A binder for this site on the DNA-directed RNA polymerase subunit Rpo11 from Methanopyri faces a mixed chemical problem. A glutamate-rich helix lies beside a strand and loop bearing valines, so charged groups need polar partners while neighboring hydrocarbon needs cover. The binder here is a nanobody, and every structure and binding effect described comes from calculation, with nothing measured.

Target sequence: MKLPEVEVVVKKYDKDEVLLELPGEDHTLCNLLRWALNRQDGIIATYRIEHPILGKEHKVDEERYVPPKMRIRAVDEDADAREALERAIEELLELVEEAKEEFSGALEEKES

Starting nanobody: QVQLQESGGGLVQAGGSLRLSCAASGQDLVNMPRGWFRQAPGKEREFVALIRGSGGSTYYADSVQGRFTISRDNAETTVYLQMNSLKPEDTAVYYCAAGIVLRVGDIKGYIYWGQGTQVTVSS

Predicted starting complex, target first:
Amino acid sequence: MKLPEVEVVVKKYDKDEVLLELPGEDHTLCNLLRWALNRQDGIIATYRIEHPILGKEHKVDEERYVPPKMRIRAVDEDADAREALERAIEELLELVEEAKEEFSGALEEKES
Amino acid sequence: QVQLQESGGGLVQAGGSLRLSCAASGQDLVNMPRGWFRQAPGKEREFVALIRGSGGSTYYADSVQGRFTISRDNAETTVYLQMNSLKPEDTAVYYCAAGIVLRVGDIKGYIYWGQGTQVTVSS
Repeated sequence: MKLPEVEVVVKKYDKDEVLLELPGEDHTLCNLLRWALNRQDGIIATYRIEHPILGKEHKVDEERYVPPKMRIRAVDEDADAREALERAIEELLELVEEAKEEFSGALEEKES
Repeated sequence: QVQLQESGGGLVQAGGSLRLSCAASGQDLVNMPRGWFRQAPGKEREFVALIRGSGGSTYYADSVQGRFTISRDNAETTVYLQMNSLKPEDTAVYYCAAGIVLRVGDIKGYIYWGQGTQVTVSS
């Protein structure tokens, strides 16, 4: 499994807080990011999806579409929301790579 | 207020080397992944290399693996692309980019872009 192709819109990007919008995403990616972020000391991550199944194809699409929003806060002086985001993404990528290796190993063992 | 500025492009003979630099103004990018894309005339912009902010992992397009090296300075404000064993096929405008990158080659993850620097490799 690879992380999906993702458009990320950055609304705020500083040490204390990062605000993102994730157009076209749903609870799956948002929950994974929140999980990886909240594992870090001094980091609080939340997200909101108001219309997860409504897209730009709705009758009044542009006015009704609200992309998922994610808020990442550094609540300790030593924490950095920007570093936390990058670290979370790397952790998710490592988990995906570990899963791929386990599948590949099982296939090789079965074939031999 | 984020500005990316490339430098180091030019004309070089096949087999030669060039080192591109990408300077960022604004300390906010120090933890943001930085990468290089290139675009030859009439072609789409293609991924070349990426260095991530945390952990410093590097990634390369297959076409440049083993020949190009991406690195960054200690302050993480400047990123370099060392290009060795250059071929005429490497001729392109090289763009520095930065963003929130979940998939290495996904251009949609790159938010900030430089103006580009021309690299021309003569045979």

Residues are numbered sequentially along each chain, without antibody numbering conventions. Initially, the nanobody's CDR1 loop meets target Y13, R82, E83 and E86, CDR2 faces target E86 and E90, and CDR3 lies along the target's N-terminal segment and nearby hydrophobic side chains. All substitutions are in the nanobody, and each variant is compared with its parent, the best design so far.

## Variant 1

What follows from G53L+K108V, which puts branched hydrocarbons in CDR2 and CDR3?

Prediction: The variant scores far below the parent. Binder G53 only grazes target E86, while K108 rests against target E7. The variant cannot be placed reliably. Crowding at 53 or losing a positive charge beside a glutamate could each be responsible.

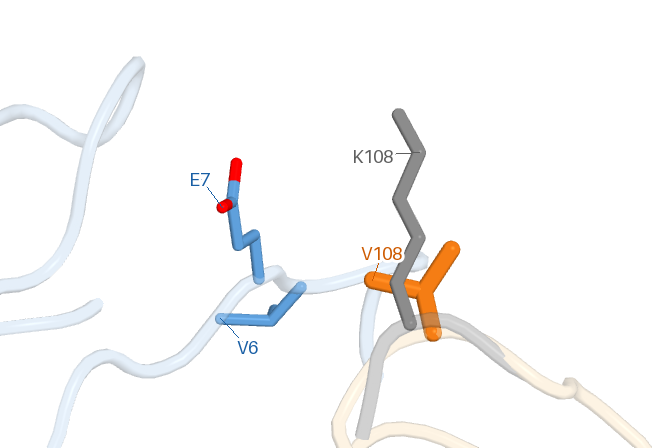
K108V near target V6 and E7, overlaid on the parent's pose, with the old side chain gray, the new orange and target residues blue. Dashes in these pictures mark polar contacts in a single prediction; the text counts only contacts that most of the models share.

## Variant 2

How does CDR1 respond to D28S+N31H?

Prediction: The pair is predicted to stabilize the complex. Binder S28 gives up the aspartate's salt bridge to target R82, but H31 lies against both target R82 and E83, where asparagine reached only E83. Binder I100 also gains target V10. The ring's broader contact may outweigh the lost bridge, though neither substitution is tested alone. Both carry forward.

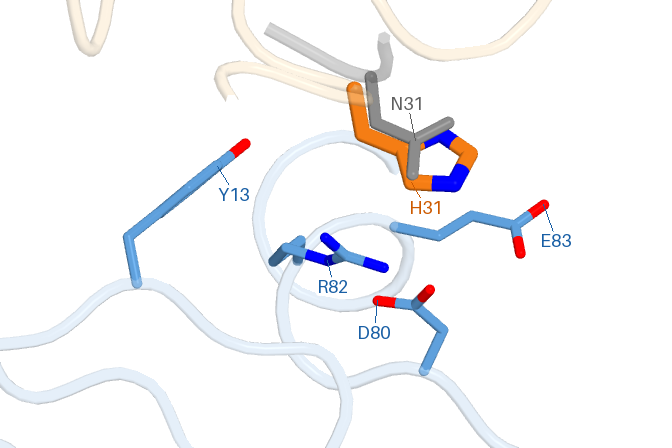
N31H with target Y13, D80, R82 and E83.

## Variant 3

What happens when I100T+I111R makes CDR3 more polar?

Prediction: It underperforms badly in silico, and no dependable pose emerges. In the parent, binder I100 covers target V8, V10 and L85, and I111 also touches V10. A smaller, polar threonine and a charged arginine together probably cover this greasy patch poorly.

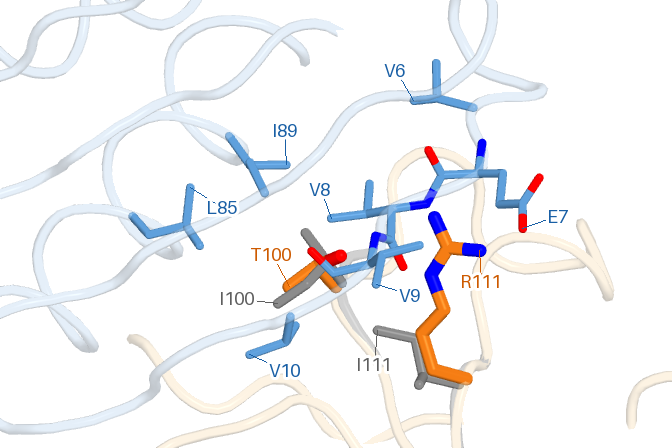
I100T+I111R on the parent's pose, near target V8, V10 and L85.

## Variant 4

Where does V30I+D106K, enlarging a CDR1 residue and reversing a CDR3 charge, leave the design?

Prediction: It is far inferior by the score. Binder V30 contacts target R82 and hydrogen-bonds through its backbone to target Y13, while D106 lies against target E5. Lysine looks complementary to that glutamate, yet the variant's pose is uncertain, and the contacts offer no explanation.

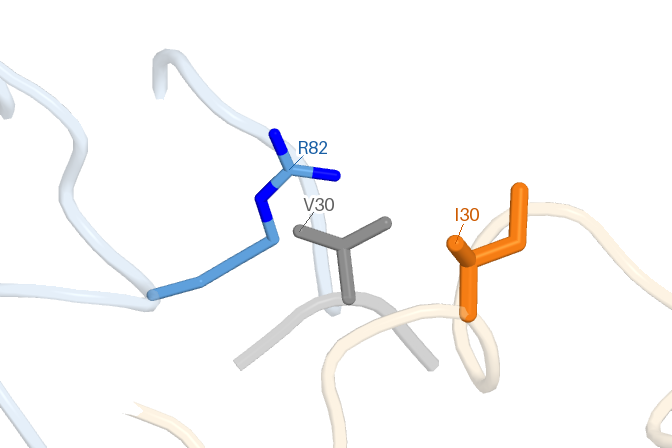
V30I beside target R82, overlaid on the parent's pose.

## Variant 5

What does R52K+L102F do, keeping a positive charge in CDR2 and a hydrophobe in CDR3?

Prediction: It is predicted to destabilize the complex greatly, leaving no trustworthy pose. Binder R52 forms salt bridges with target E86 and E90, and L102 nestles among target L3, V6, L29 and I89. Lysine may not span the glutamates as arginine's broad guanidinium does, or phenylalanine may be too bulky.

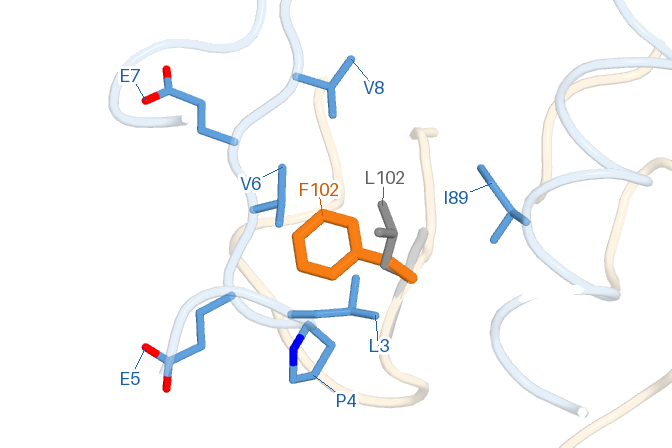
L102F on the parent's pose, near target L3, V6 and I89.

## Variant 6

How does Q27K+L102R fare, adding positive charge to CDR1 and CDR3?

Prediction: It scores far below the parent. Binder Q27 loses its hydrogen bond to the target Y13 backbone, and lysine finds no lasting partner. R102 trades leucine's hydrophobic contacts for salt bridges to target E7 and E25, while binder D106 leaves target E5. The new ion pairs apparently cannot repay these losses.

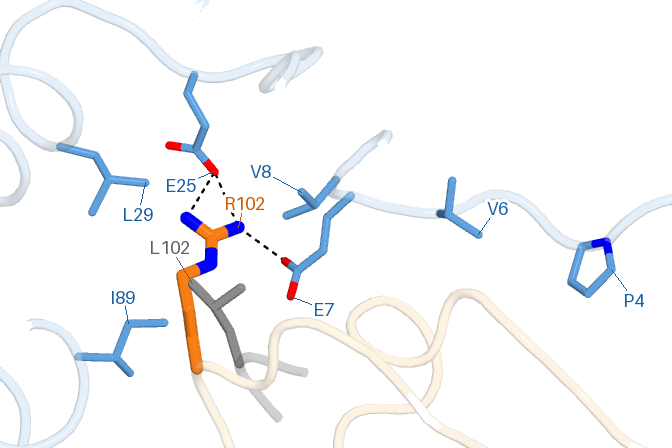
L102R with target V6, E7, E25, L29 and I89.

## Variant 7

What comes of I111Q, placing an amide in CDR3?

Prediction: The variant outperforms the parent in silico. Like isoleucine, binder Q111 lies against target V10, but it also hydrogen-bonds to that residue's backbone. Glutamine probably suits a strand edge because its methylenes supply packing while its amide satisfies an exposed backbone group. This becomes the parent.

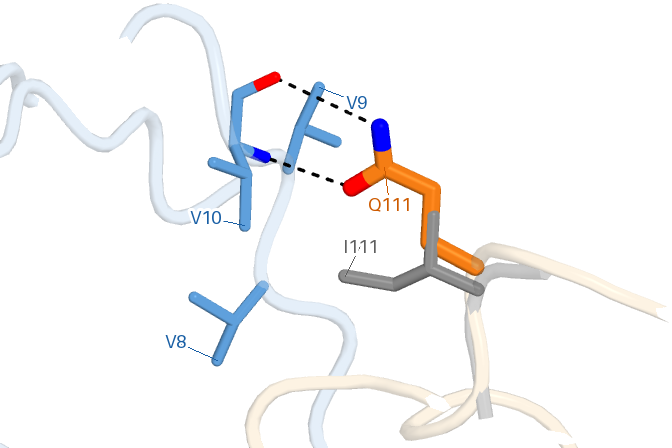
I111Q with target V8, V9 and V10.

## Variant 8

How does S57R+I100L, changing CDR2 and CDR3, compare?

Prediction: It is inferior by the score. Binder S57 only skims target E90, whereas R57 forms a salt bridge with target E94. L100 keeps isoleucine's partners and adds target L20, and binder R52 and G53 gain contacts with target E86. Binder L102 does lose target V6, but these mostly favorable-looking changes leave the decline unexplained.

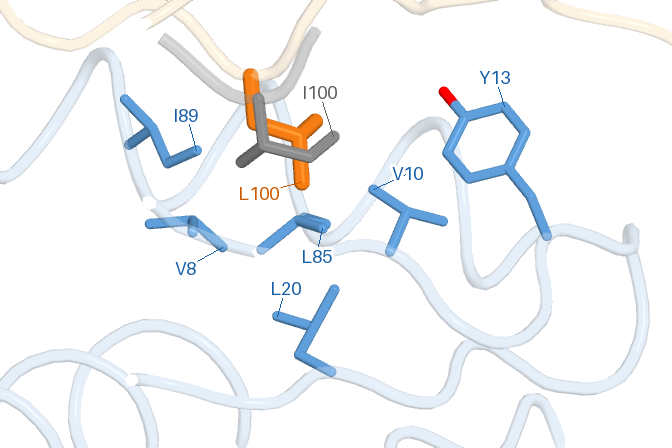
I100L with target V8, V10, L20 and L85.

## Variant 9

What is the effect of L102N, a polar replacement of similar size in CDR3?

Prediction: This substitution is predicted to destabilize the complex severely. Binder L102 sits against target V6 and L29, and with asparagine the pose becomes unreliable. An amide is costly to strip of water and gains little from hydrocarbon neighbors, which suggests this position needs a nonpolar side chain.

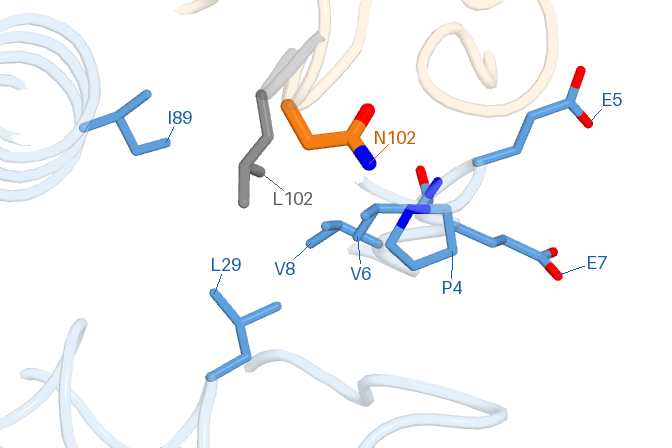
L102N on the parent's pose, near target V6, L29 and I89.

## Variant 10

What results when R52H+D106L replaces charged residues in CDR2 and CDR3?

Prediction: The pair underperforms by a wide margin in silico. Binder H52 offers target E86 a hydrogen bond in place of a salt bridge and no longer touches E90. L106 removes a like-charge clash with target E5, but also the packing there and a hydrogen bond to the target V6 backbone. Binder V30 and L102 lose contacts too, suggesting a broadly loosened interface.

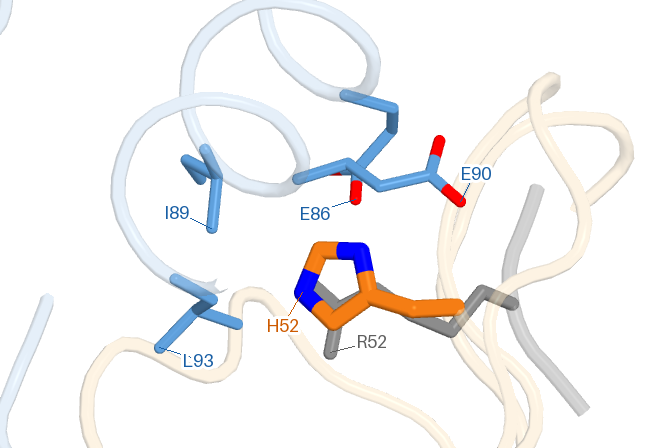
R52H with target E86, I89, E90 and L93.

## Variant 11

What does G53W, the largest side chain in place of none, do in CDR2?

Prediction: It scores far below the parent. Binder W53 presses on target E83 and E86, where glycine made little contact, and Q111 gains a hydrogen bond to the target V8 backbone. However, binder Q27 and V30 lose target Y13, and V30 also leaves target R82. The indole may wedge CDR1 out of position.

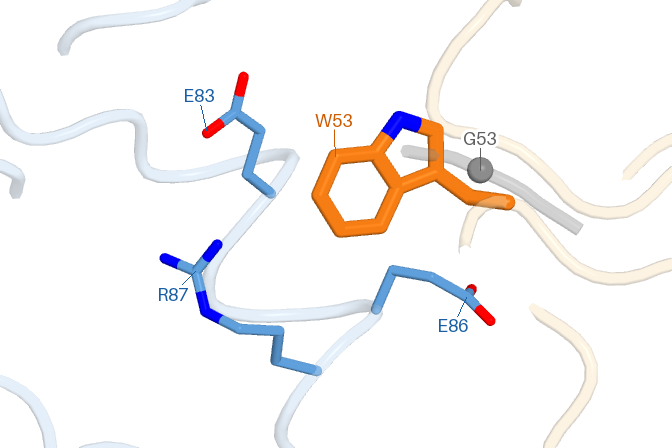
G53W with target E83, E86 and R87.

## Variant 12

How does the aromatic substitution R52F fare in CDR2?

Prediction: It is far inferior by the score. Binder F52 spreads over target E86, I89, E90 and L93 but cannot form arginine's salt bridge. Backbone hydrogen bonds appear from binder H31, G53 and S54, while Q27 loses target Y13 and I100 loses target V10. Wider packing seems a poor exchange for charge pairing here.

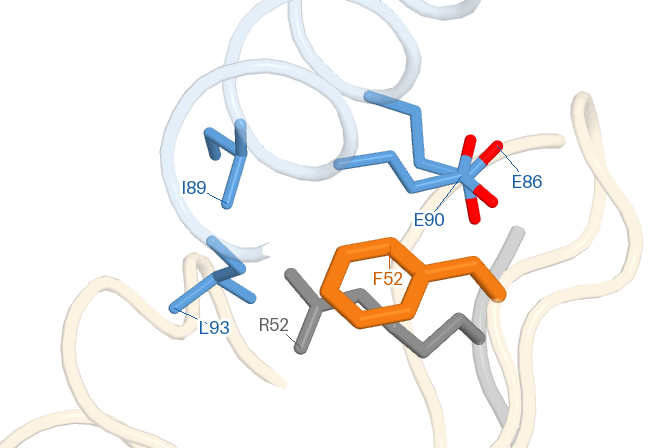
R52F with target E86, I89, E90 and L93.

## Variant 13

What happens with L102S+D106L, which moves a leucine along CDR3?

Prediction: A large destabilization of the complex is predicted, with no credible pose. The parent's L102 covers target V6 and L29, and its D106 hydrogen-bonds to the V6 backbone. Small, polar serine would leave that surface uncovered, echoing L102N, although D106L may contribute.

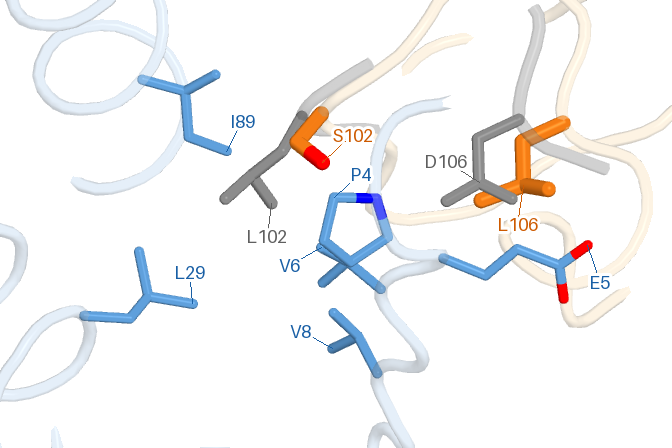
L102S+D106L with target E5, V6, L29 and I89.

## Variant 14

What does S54E, adding negative charge to CDR2, change?

Prediction: It scores about level with the parent, which is retained. Binder S54 only brushes target E83 and R87. Glutamate brings like charge near E83, while binder R52 gains packing against target E86. These effects may cancel, or solvent may soften the repulsion.

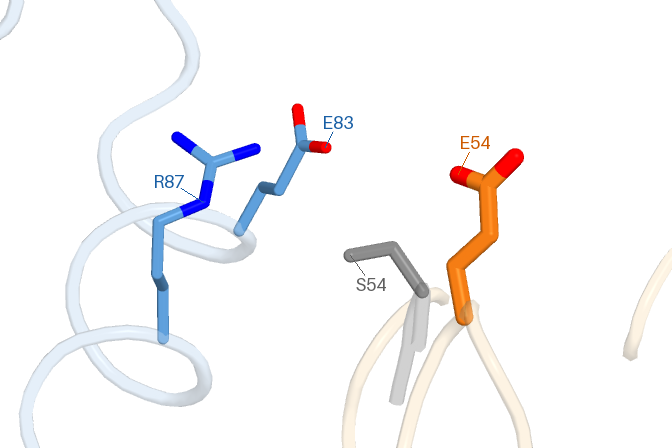
S54E with target E83 and R87.

## Variant 15

How does V30I+V101I, adding a methylene in both CDR1 and CDR3, perform?

Prediction: It roughly ties in silico, so the parent stays. Binder I30 preserves valine's contacts with target Y13 and R82, I101 remains marginal to target I89, and K108 slips off target E7. Since V30I is tolerated here, D106K is the likelier cause of variant 4's decline, though the parents differ.

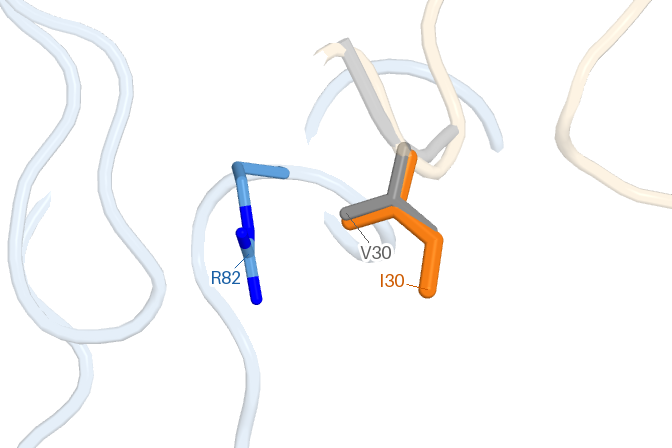
V30I with target R82.

## Variant 16

What follows from L29H, an imidazole in CDR1?

Prediction: The variant scores far below the parent. Binder H29 rests against target Y13, which leucine hardly reached, and H31 gains a hydrogen bond to target R82. Yet binder Q27 and V30 lose their hydrogen bonds to Y13, and V30 leaves R82. As with G53W, a new ring contact seems to come at the expense of CDR1's alignment.

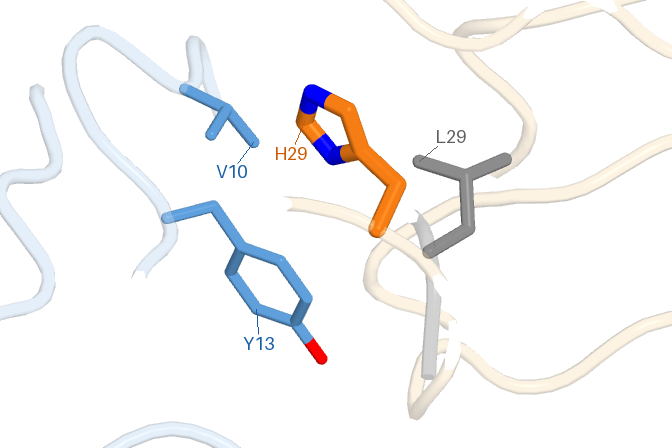
L29H with target V10 and Y13.

## Variant 17

Where does M32Q+S54N, placing amides in CDR1 and CDR2, lead?

Prediction: It underperforms heavily in silico and yields no reliable pose. Binder M32 both lies against target Y13 and hydrogen-bonds to it through the backbone, whereas S54 is peripheral. Because position 54 tolerated glutamate, losing methionine's nonpolar contact with the aromatic ring is the more plausible, though unproven, cause.

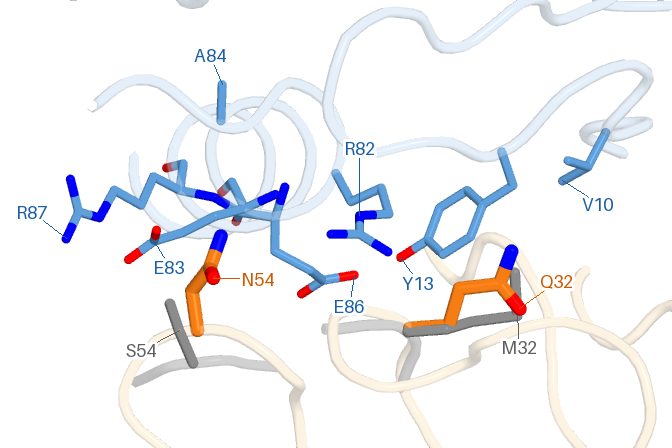
M32Q+S54N on the parent's pose, near target Y13, E83 and R87.

## Variant 18

What does G55S+G109N do, giving side chains to glycines in CDR2 and CDR3?

Prediction: The pair is superior by the score. Both glycines made little contact. Binder S55 now hydrogen-bonds to target E90 through backbone and side chain, and N109 bonds to the target V6 backbone. The backbones of binder G53 and S54 engage target E86 and E90, respectively, and D106 no longer sits close to target E5. Compact polar groups appear to suit these spots, though their separate effects are unknown. Both carry forward.

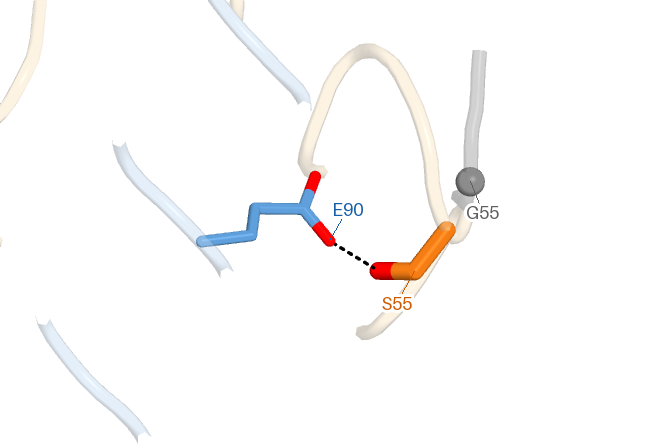
G55S with target E90.

## Variant 19

How does R52H fare by itself in CDR2?

Prediction: It is predicted to destabilize the complex strongly. Binder H52 still touches target E90 and hydrogen-bonds to E86, but arginine's salt bridges disappear. So do the backbone hydrogen bonds from binder G53, S54 and S55, and D106 again approaches target E5. Shorter, mostly neutral histidine seems unable to hold CDR2 against the acidic helix.

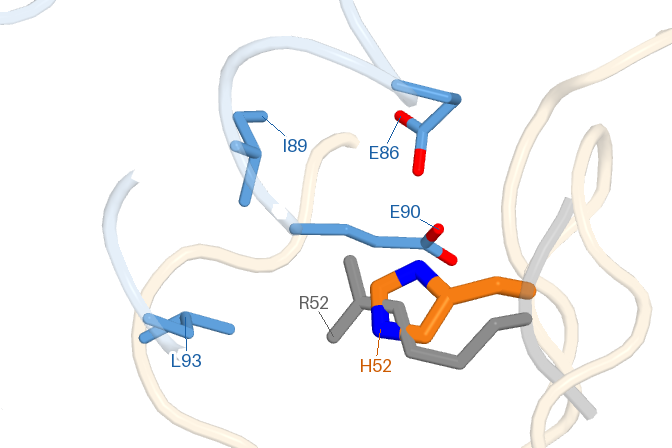
R52H with target E86, I89, E90 and L93.

## What the target favors

The best design overall is variant 18, carrying D28S+N31H+G55S+G109N+I111Q. It scores far above the starting nanobody, and its interface is modelled with confidence.

Final nanobody: QVQLQESGGGLVQAGGSLRLSCAASGQSLVHMPRGWFRQAPGKEREFVALIRGSSGSTYYADSVQGRFTISRDNAETTVYLQMNSLKPEDTAVYYCAAGIVLRVGDIKNYQYWGQGTQVTVSS

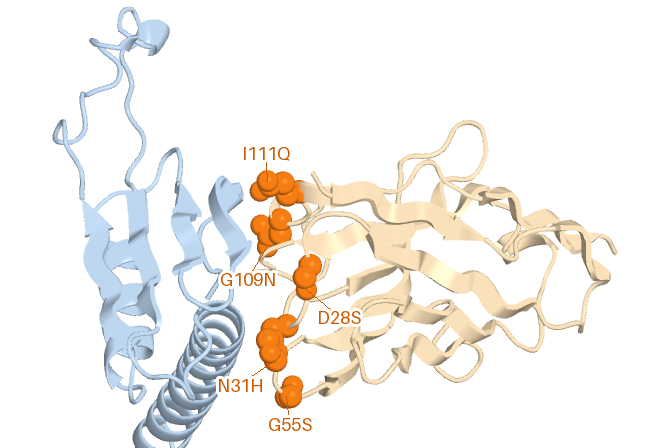
The final complex, with the target pale blue, the binder pale orange and side chains that differ from the start as orange spheres.

The predictions favor arginine at binder position 52, pairing with target E86 and E90, with glycine at 53 and serine at 55 adding hydrogen bonds. They favor aliphatic CDR3 residues over the hydrophobic patch: I100 against target V8, V10 and L85, and L102 against target V6 and I89. Alongside these, the amides of binder N109 and Q111 suit the target backbone at V6 and V10. In CDR1, binder Q27, V30 and M32 hold target Y13, while H31 covers target R82 and E83.

The same predictions argue against histidine or phenylalanine at 52, polar residues at 102, tryptophan at 53 and histidine at 29. Replacing D106 also looks risky, although it is only tested in pairs. Extra salt bridges or ring contacts bring no predicted benefit when the existing hydrophobic packing or hydrogen bonds to target Y13 are lost along the way.